Mutating a nanobody against a carboxypeptidase regulatory-like domain

The target was a carboxypeptidase regulatory-like domain-containing protein from Flavobacteriales, possibly represented here by a single domain. The binder was a 116-residue nanobody.

Target sequence: MSQNSCEPQYISNSRVYAEGNISSVERADIAVKLFADDILISETVTNRDGNFALGGPGTSGEKTLYFNRKIISFNTSNKDCSLSYDSLSIILPAKNTSYKFPQIVLEQ

Starting nanobody: QVQLVESGGGLVRTGGSLRLSCAASGSLSILNSVKWYRQAPGLQREWIATIYAGGRTGYASSVEGRFTGSRENEETVYLYLNNLEPEDTAVYYCEVFSPEEEESYWGQGTQVTVSS

Co-folded model of the target and the binder:
């Protein structure tokens, strides 16, 4: 829907990937959704060990990695990732196409 | 159950300013992206601004430089309308997307009327 600032279009693109590990006590079967703007790009659930990986076609907009649980902390080598205001999402700056979160801790 | 309410519209002279607000009630979170649209009589609704979950903003070219969106708190987003022109007369709507439900919610709109 929102298209105008850009277009973006090009492309450059054009794929985005995120992977990581939830290392909380509850870590299996946690739903993880990846959005670009309001468009769901990919969704998955964590495996028994808390690992997830997802990705899809990228756009030029901001991406969010949504967990539907408050995120207490995360680490990453990707610069400028941050928490959303409600702490339910990690904000992924548009300048990268691959994001890794070796450790994410969710509120129990 | 979930409600989104715009407010702050009114009648203002050319060159004037208004502050619109978009507020959520119930279980709806407006902490992700919030979009503003407007609809003038006889025209299609047009996108004018987005306030993203991370706080960045984007604007349609017709309003860039005059309108500013900001997030006030967990429940409220503002759209500041400056240097208003008669062509800005419209009903203004906000839209919020729920990642959990993968659905959009709209308010009822607030009327902005700009007179000479």
């Amino acid at each position: 829907m929102s298209q105008n600032s850009c277009e973006p279009q090009y492309i450059s693109n054009s794929r985005v990937y995120a992977e990581g590990n939830i290392s909380s006590v509850e870590r299996a079967d946690i739903a993880v959704k990846l959005f670009a703007d309001d468009i769901l790009i990919s969704e998955t659930v964590t495996n028994r060990d808390g690992n997830f990986a997802l990705g899809g076609p990228g756009t030029s907009g901001e991406k969010t990695l949504y967990f539907n649980r408050k995120i207490i902390s995360f680490n990453t080598s990707n610069k400028d990732c941050s928490l959303s205001y409600d702490s339910l999402s990690i904000i992924l700056p548009a300048k990268n196409t691959s994001y890794k979160f070796p450790q994410i801790v969710l509120e129990q | 159950q979930v409600q989104l309410v715009e407010s702050g519209g009114g009648l203002v002279r050319t060159g004037g300013s208004l502050r619109l607000s978009c507020a959520a009630s119930g279980s709806l979170s407006i902490l992700n992206s919030v979009k503003w649209y407007r609809q003038a009589p006889g025209l299609q609704r047009e996108w004018i601004a987005t306030i993203y979950a991370g706080g960045r903003t984007g604007y349609a070219s017709s309003v860039e430089g005059r309108f500013t969106g900001s997030r006030e708190n967990e429940e409220t987003v503002y759209l500041y309308l400056n240097n208003l022109e008669p062509e800005d007369t419209a009903v203004y709507y906000c839209e919020v997307f729920s990642p959990e439900e993968e659905e959009s919610y709209w308010g009822q709109g607030t009327q902005v009327t700009v007179s000479s």

Residues are numbered sequentially along each chain, not by an antibody scheme. The site on the target comprised strands bearing K33, F35, L40, T64, Y66, S89 and I91, and loops bearing D37, D38, E62, N68, S84, Y85 and D86. At the start, the binder's CDR1 met target D37, D38, Y85 and D86, while its CDR3 lay across target K33, F35 and Y66.

All structures and effects on binding described here were computed, not measured. Each mutant was compared with the template, meaning the best design up to that point.

1. After S33D+A53P, the binder was predicted to bind far more loosely. Binder S33 had donated a hydrogen bond to target D38, and A53 in CDR2 had grazed target T64, S84, Y85 and I91. The mutant could not be placed reliably on the target. Aspartate may have been repelled by D38, and proline may have strained CDR2, but the pair did not separate these effects.

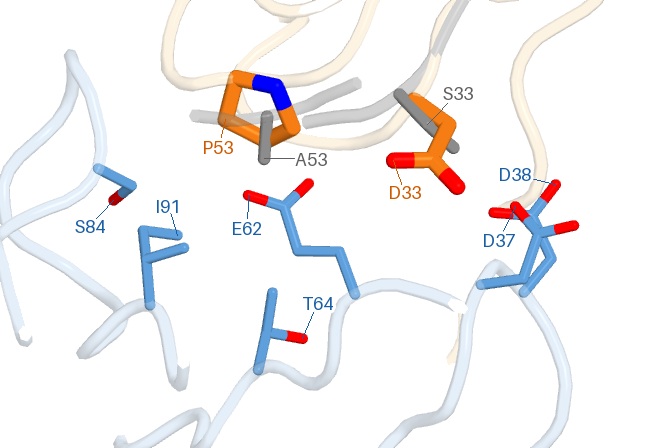
S33D+A53P laid onto the template's pose near target D37, D38, T64 and I91, with old side chains gray, new ones orange and target residues blue. The close-ups each come from a single predicted structure, whose polar contacts are dashed; only those that persist from model to model count as bonds in the text.

2. If tested, S33N+G54S was expected to come out ahead of the template. Binder N33 kept the hydrogen bond to target D38. Where G54 had made only glancing contact, serine supplied a hydrogen bond to target E62 and rested against I91. These added contacts made G54S the likelier contributor, although it was not tried alone. Both mutations entered the template.

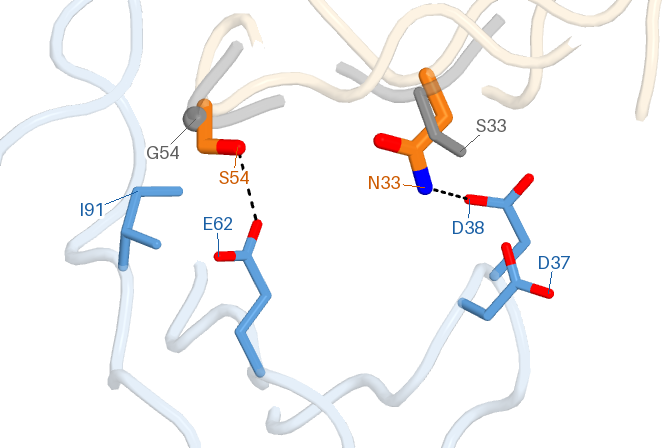
S33N+G54S with target D37, D38, E62 and I91.

3. The N33D mutant bound the target far worse, according to the prediction. The template's N33 had hydrogen-bonded to target D38, whereas the mutant had no dependable binding mode. Aspartate is about the size of asparagine but exchanges a hydrogen-bond donor for a negative charge, so repulsion from target D37 and D38 was the probable cause.

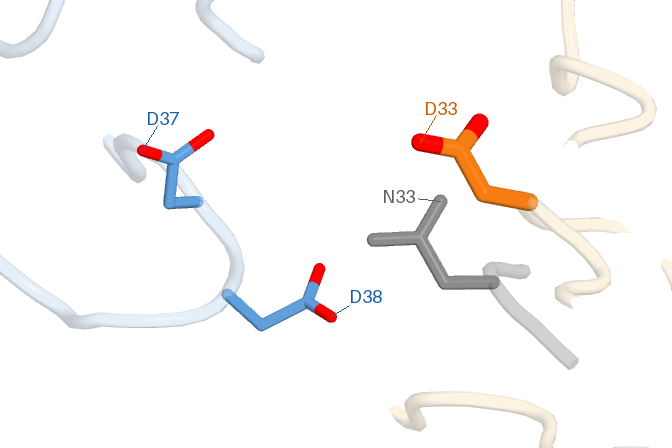
N33D beside target D37 and D38.

4. With P99V present, the binder's modelled hold on the target loosened greatly. P99 in CDR3 had lain against target F35 and Y66 while its backbone hydrogen-bonded to target K33. With valine, the binder's position became uncertain. Proline both fits well against aromatic rings and restrains the backbone, and valine presumably could not fill both roles.

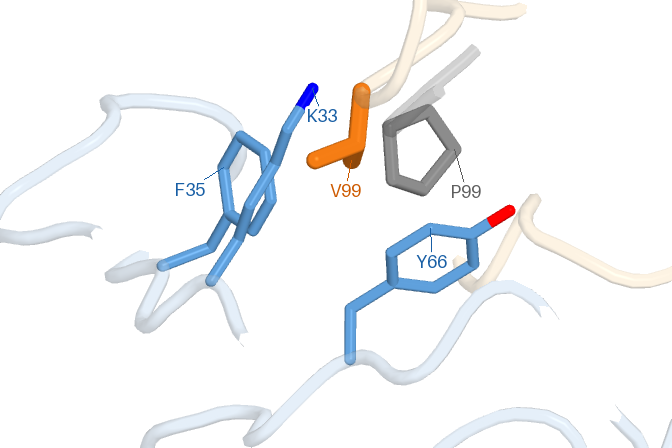
P99V laid onto the template's pose, with target K33, F35 and Y66.

5. Under R56K, predicted affinity diminished versus the template. Binder R56 had formed a salt bridge with target E62, which lysine scarcely reached. CDR1 also rearranged: L31 and N33 lost contacts, while N32 gained hydrogen bonds to target Y85 and D86. Positive charge alone was apparently insufficient without arginine's reach and broad guanidinium group.

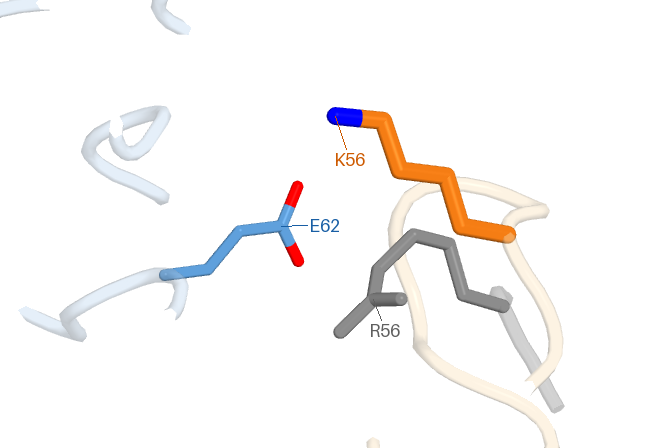
R56K beside target E62.

6. For the S54Y+F97W mutant, predicted binding deteriorated sharply. Binder S54 had fitted between target E62 and I91, and F97 against target F35 and D38. No convincing complex emerged with the larger side chains. Either could have crowded its site, and the blame could not be divided.

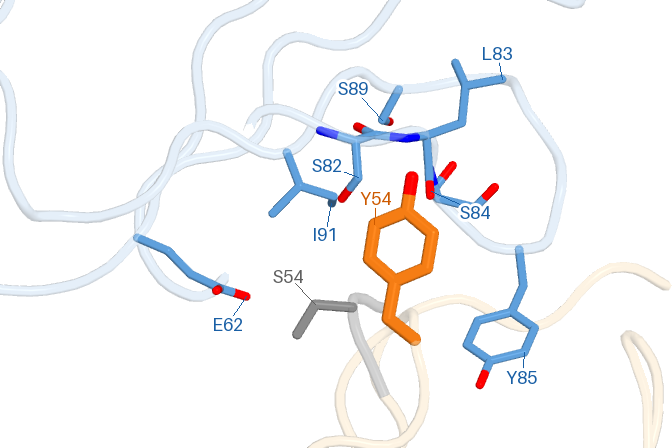
S54Y laid onto the template's pose, with target E62, S84, Y85, S89 and I91.

7. After N33D+F97L, the binder was expected to bind much more loosely. The contacts of binder N33 with target D38, and of F97 with target F35 and D38, gave way to an uncertain placement. N33D had been enough to do this in mutant 3, so little could be learned about leucine beyond its failure to compensate.

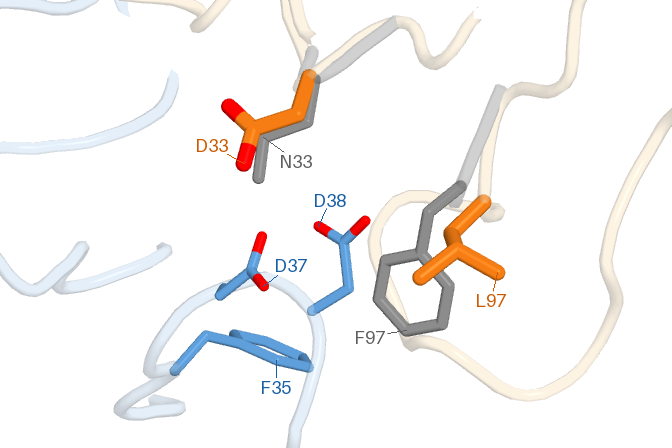
N33D+F97L laid onto the template's pose, with target F35, D37 and D38.

8. If tested, A53S+G55R was predicted to come out about level with the template. Binder S53 brushed target S84, Y85 and I91 just as alanine had. R55, replacing a glycine with no lasting contact, only grazed Y85. Neither new polar group found a firm partner, which probably explained the result, and neither was kept.

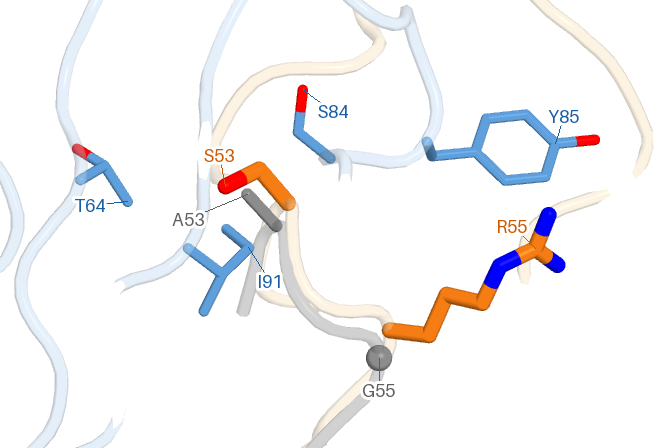
A53S+G55R with target T64, S84, Y85 and I91.

9. The S29Y+L31Q mutant bound far worse in the prediction. Binder Y29 lost serine's faint contact with target D86, and Q31 lay against target Y85 but not D86, whereas leucine had covered both. The binder shifted, breaking the salt bridge from its K35 to target D37 and the backbone hydrogen bonds from P99 and E100 to target K33. A change in CDR1 thus appeared to have unseated CDR3 as well.

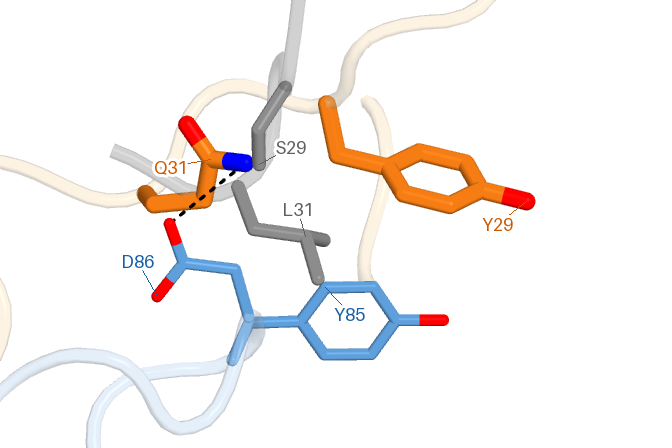
S29Y+L31Q with target Y85 and D86.

10. With R56L present, the binder's computed hold loosened. Leucine could not replace the salt bridge to target E62 and hardly met that residue. The binder moved, and its I30 and N32 gained contacts as L31 and N33 lost theirs. Together with R56K, this suggested that the pairing of arginine with E62 mattered.

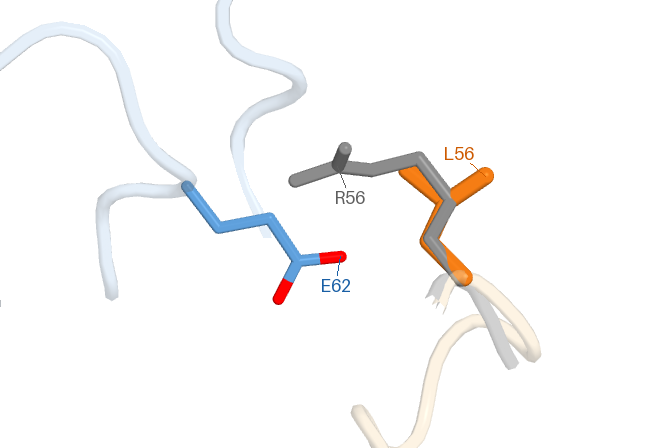
R56L near target E62, with the template laid onto the mutant's pose.

11. Under S29G, predicted affinity was retained. Binder S29 had only skimmed target D86, and glycine made no stable contact. As in mutant 10, binder I30 replaced L31 against target Y85 and D86, N32 bonded to the Y85 backbone, and N33 released target D38. CDR1 seemed to have two comparable arrangements, which further implicated the lost salt bridge in R56L. The template was unchanged.

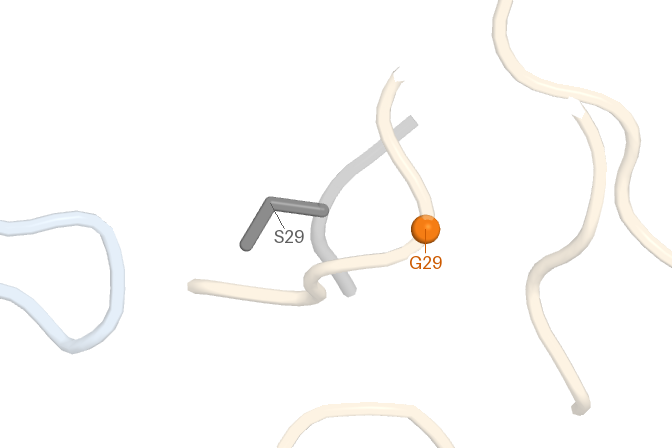
S29G with the template laid onto the mutant's pose and no target residue near enough to draw.

12. For the Y52H mutant, predicted binding improved. Binder Y52 had made only marginal contact with target D37 and E62, but histidine hydrogen-bonded to D37 and settled against E62. The backbone of binder S54 also gained a hydrogen bond to E62. The smaller ring probably let CDR2 fit more closely, outweighing the lost contacts of binder L31 with target Y85 and binder K35 with target D37. Y52H was carried forward.

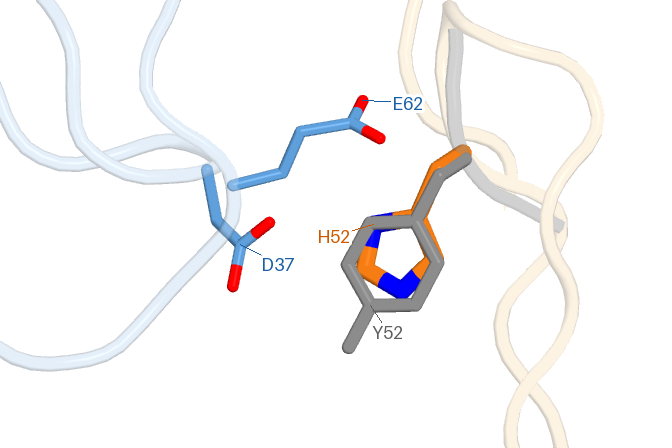
Y52H with target D37 and E62.

13. After N32F, the binder was predicted to bind more tightly. Binder N32 had lightly touched target D38 and S89, whereas phenylalanine packed against target F35 and T64. Covering this nonpolar strand surface plausibly more than repaid the loss of the hydrogen bond from binder H52 to target D37. N32F joined the template.

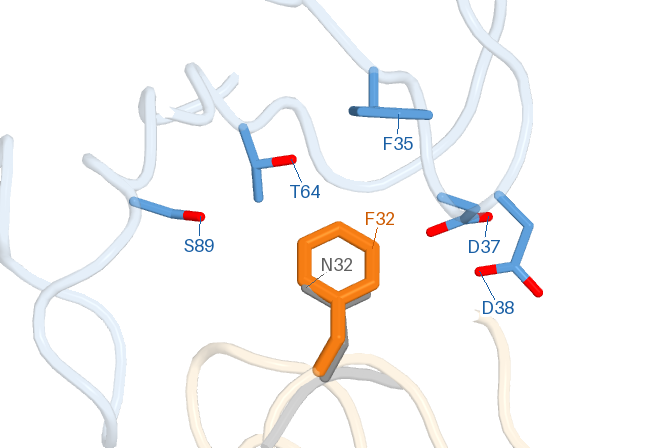
N32F with target F35, D37, D38, T64 and S89.

14. If tested, S54K+E102Y was expected to come out far behind the template. Binder S54 had engaged target E62 and I91, and E102 had formed a salt bridge with target K33, albeit close to the like charge of target E43. The mutant had no trustworthy placement. Lysine may have been too long for position 54 despite its favorable charge, though the tyrosine could also have been responsible.

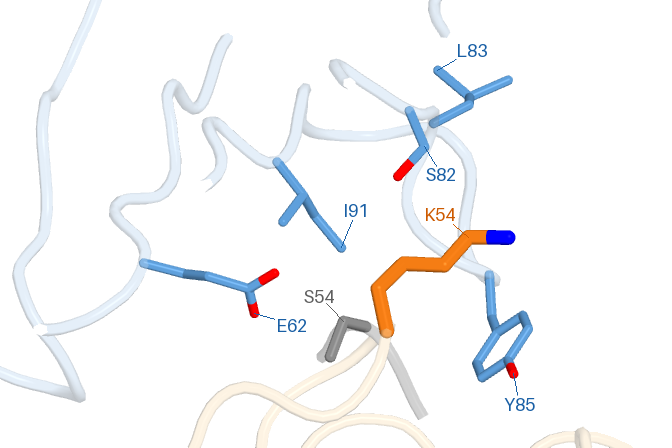
S54K with target E62, S82, L83, Y85 and I91.

15. The N33F+E102L mutant bound the target better, as modelled. Binder F33 traded hydrogen bonds with target D37 and D38 for packing against them. L102 gave up the salt bridge to target K33, but removed the like charge near E43 and met the hydrophobic F35 and L40. Elsewhere, binder F32 reached target Y66, H52 regained target D37 and the A53 backbone bonded to target E62, while E100 left target N68. Neither mutation could be credited alone, and both were kept.

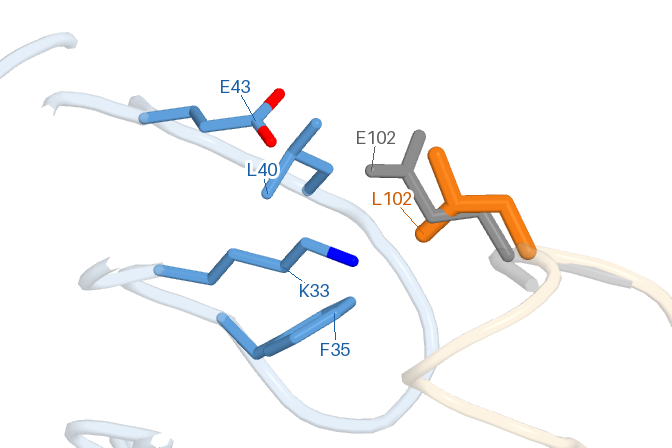
E102L with target K33, F35, L40 and E43.

16. With H52Y+R56Q present, the binder's predicted hold loosened greatly. Binder Y52 leaned on target E62 but lacked histidine's hydrogen bond to D37, and Q56 lost the E62 salt bridge without finding another partner. The results of mutants 5, 10 and 12 suggested that both changes contributed, and the pair was discarded.

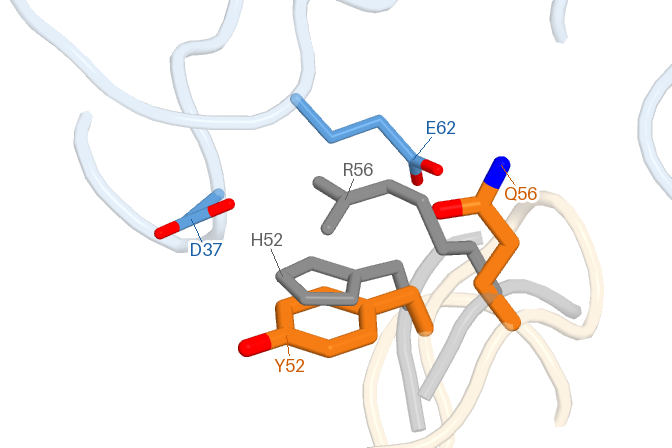
H52Y+R56Q with target D37 and E62.

17. Under F33V+G58S, computed affinity improved over the template. Binder V33 still lay against target D37 but no longer reached D38, and position 58 had no stable target contact before or after. Binder F32 lost target Y66, and E95 came near the like charge of target D38. The contacts did not explain the gain. Both mutations were carried forward.

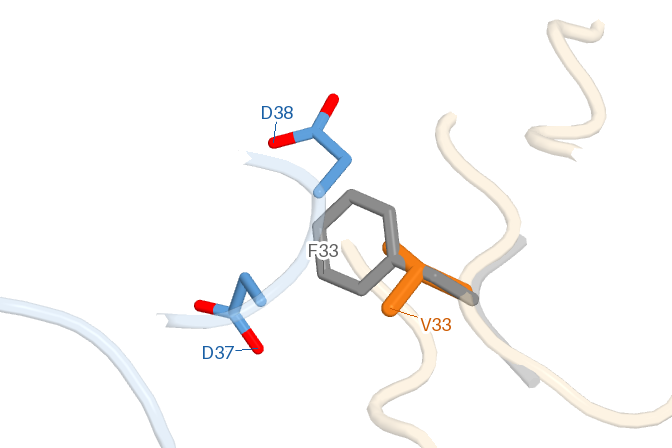
F33V beside target D37 and D38.

Mutant 17 was the best design overall. It differed from the start by N32F+S33V+Y52H+G54S+G58S+E102L and was predicted to bind far better, with a confidently modelled interface.

Final nanobody: QVQLVESGGGLVRTGGSLRLSCAASGSLSILFVVKWYRQAPGLQREWIATIHASGRTSYASSVEGRFTGSRENEETVYLYLNNLEPEDTAVYYCEVFSPEELESYWGQGTQVTVSS

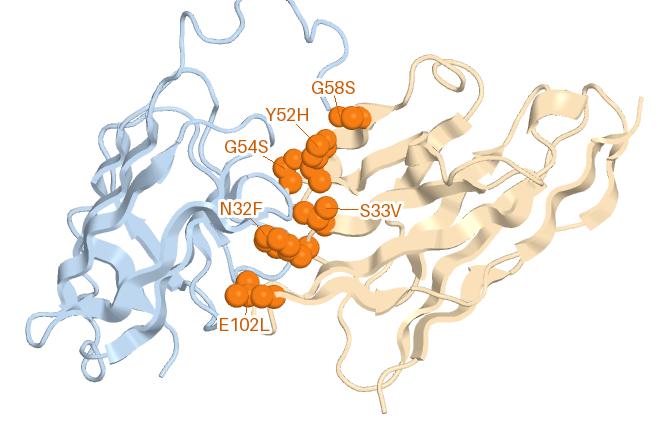
The final complex, with the target pale blue, the binder pale orange and side chains that differ from the start as orange spheres.

For this target, the predictions favored hydrophobic side chains over the strands. Binder F32, F97, P99 and L102 gathered around target F35, with P99 extending to Y66 and L102 to L40, while the CDR3 backbone hydrogen-bonded to target K33. At the acidic loops they favored well-fitted polar partners in CDR2: histidine at 52 for target D37, and a small serine at 54 and arginine at 56 for target E62. Target Y85 and D86 were covered by an aliphatic CDR1 residue, finally L31. Binder position 33 accepted uncharged side chains of varied size and did not require a hydrogen bond.

The predictions argued most directly against aspartate at binder position 33, valine in place of P99, and lysine or leucine in place of R56. Large residues at 54, proline at 53 and S29Y+L31Q also accompanied heavy predicted losses, although that evidence came only from double mutants.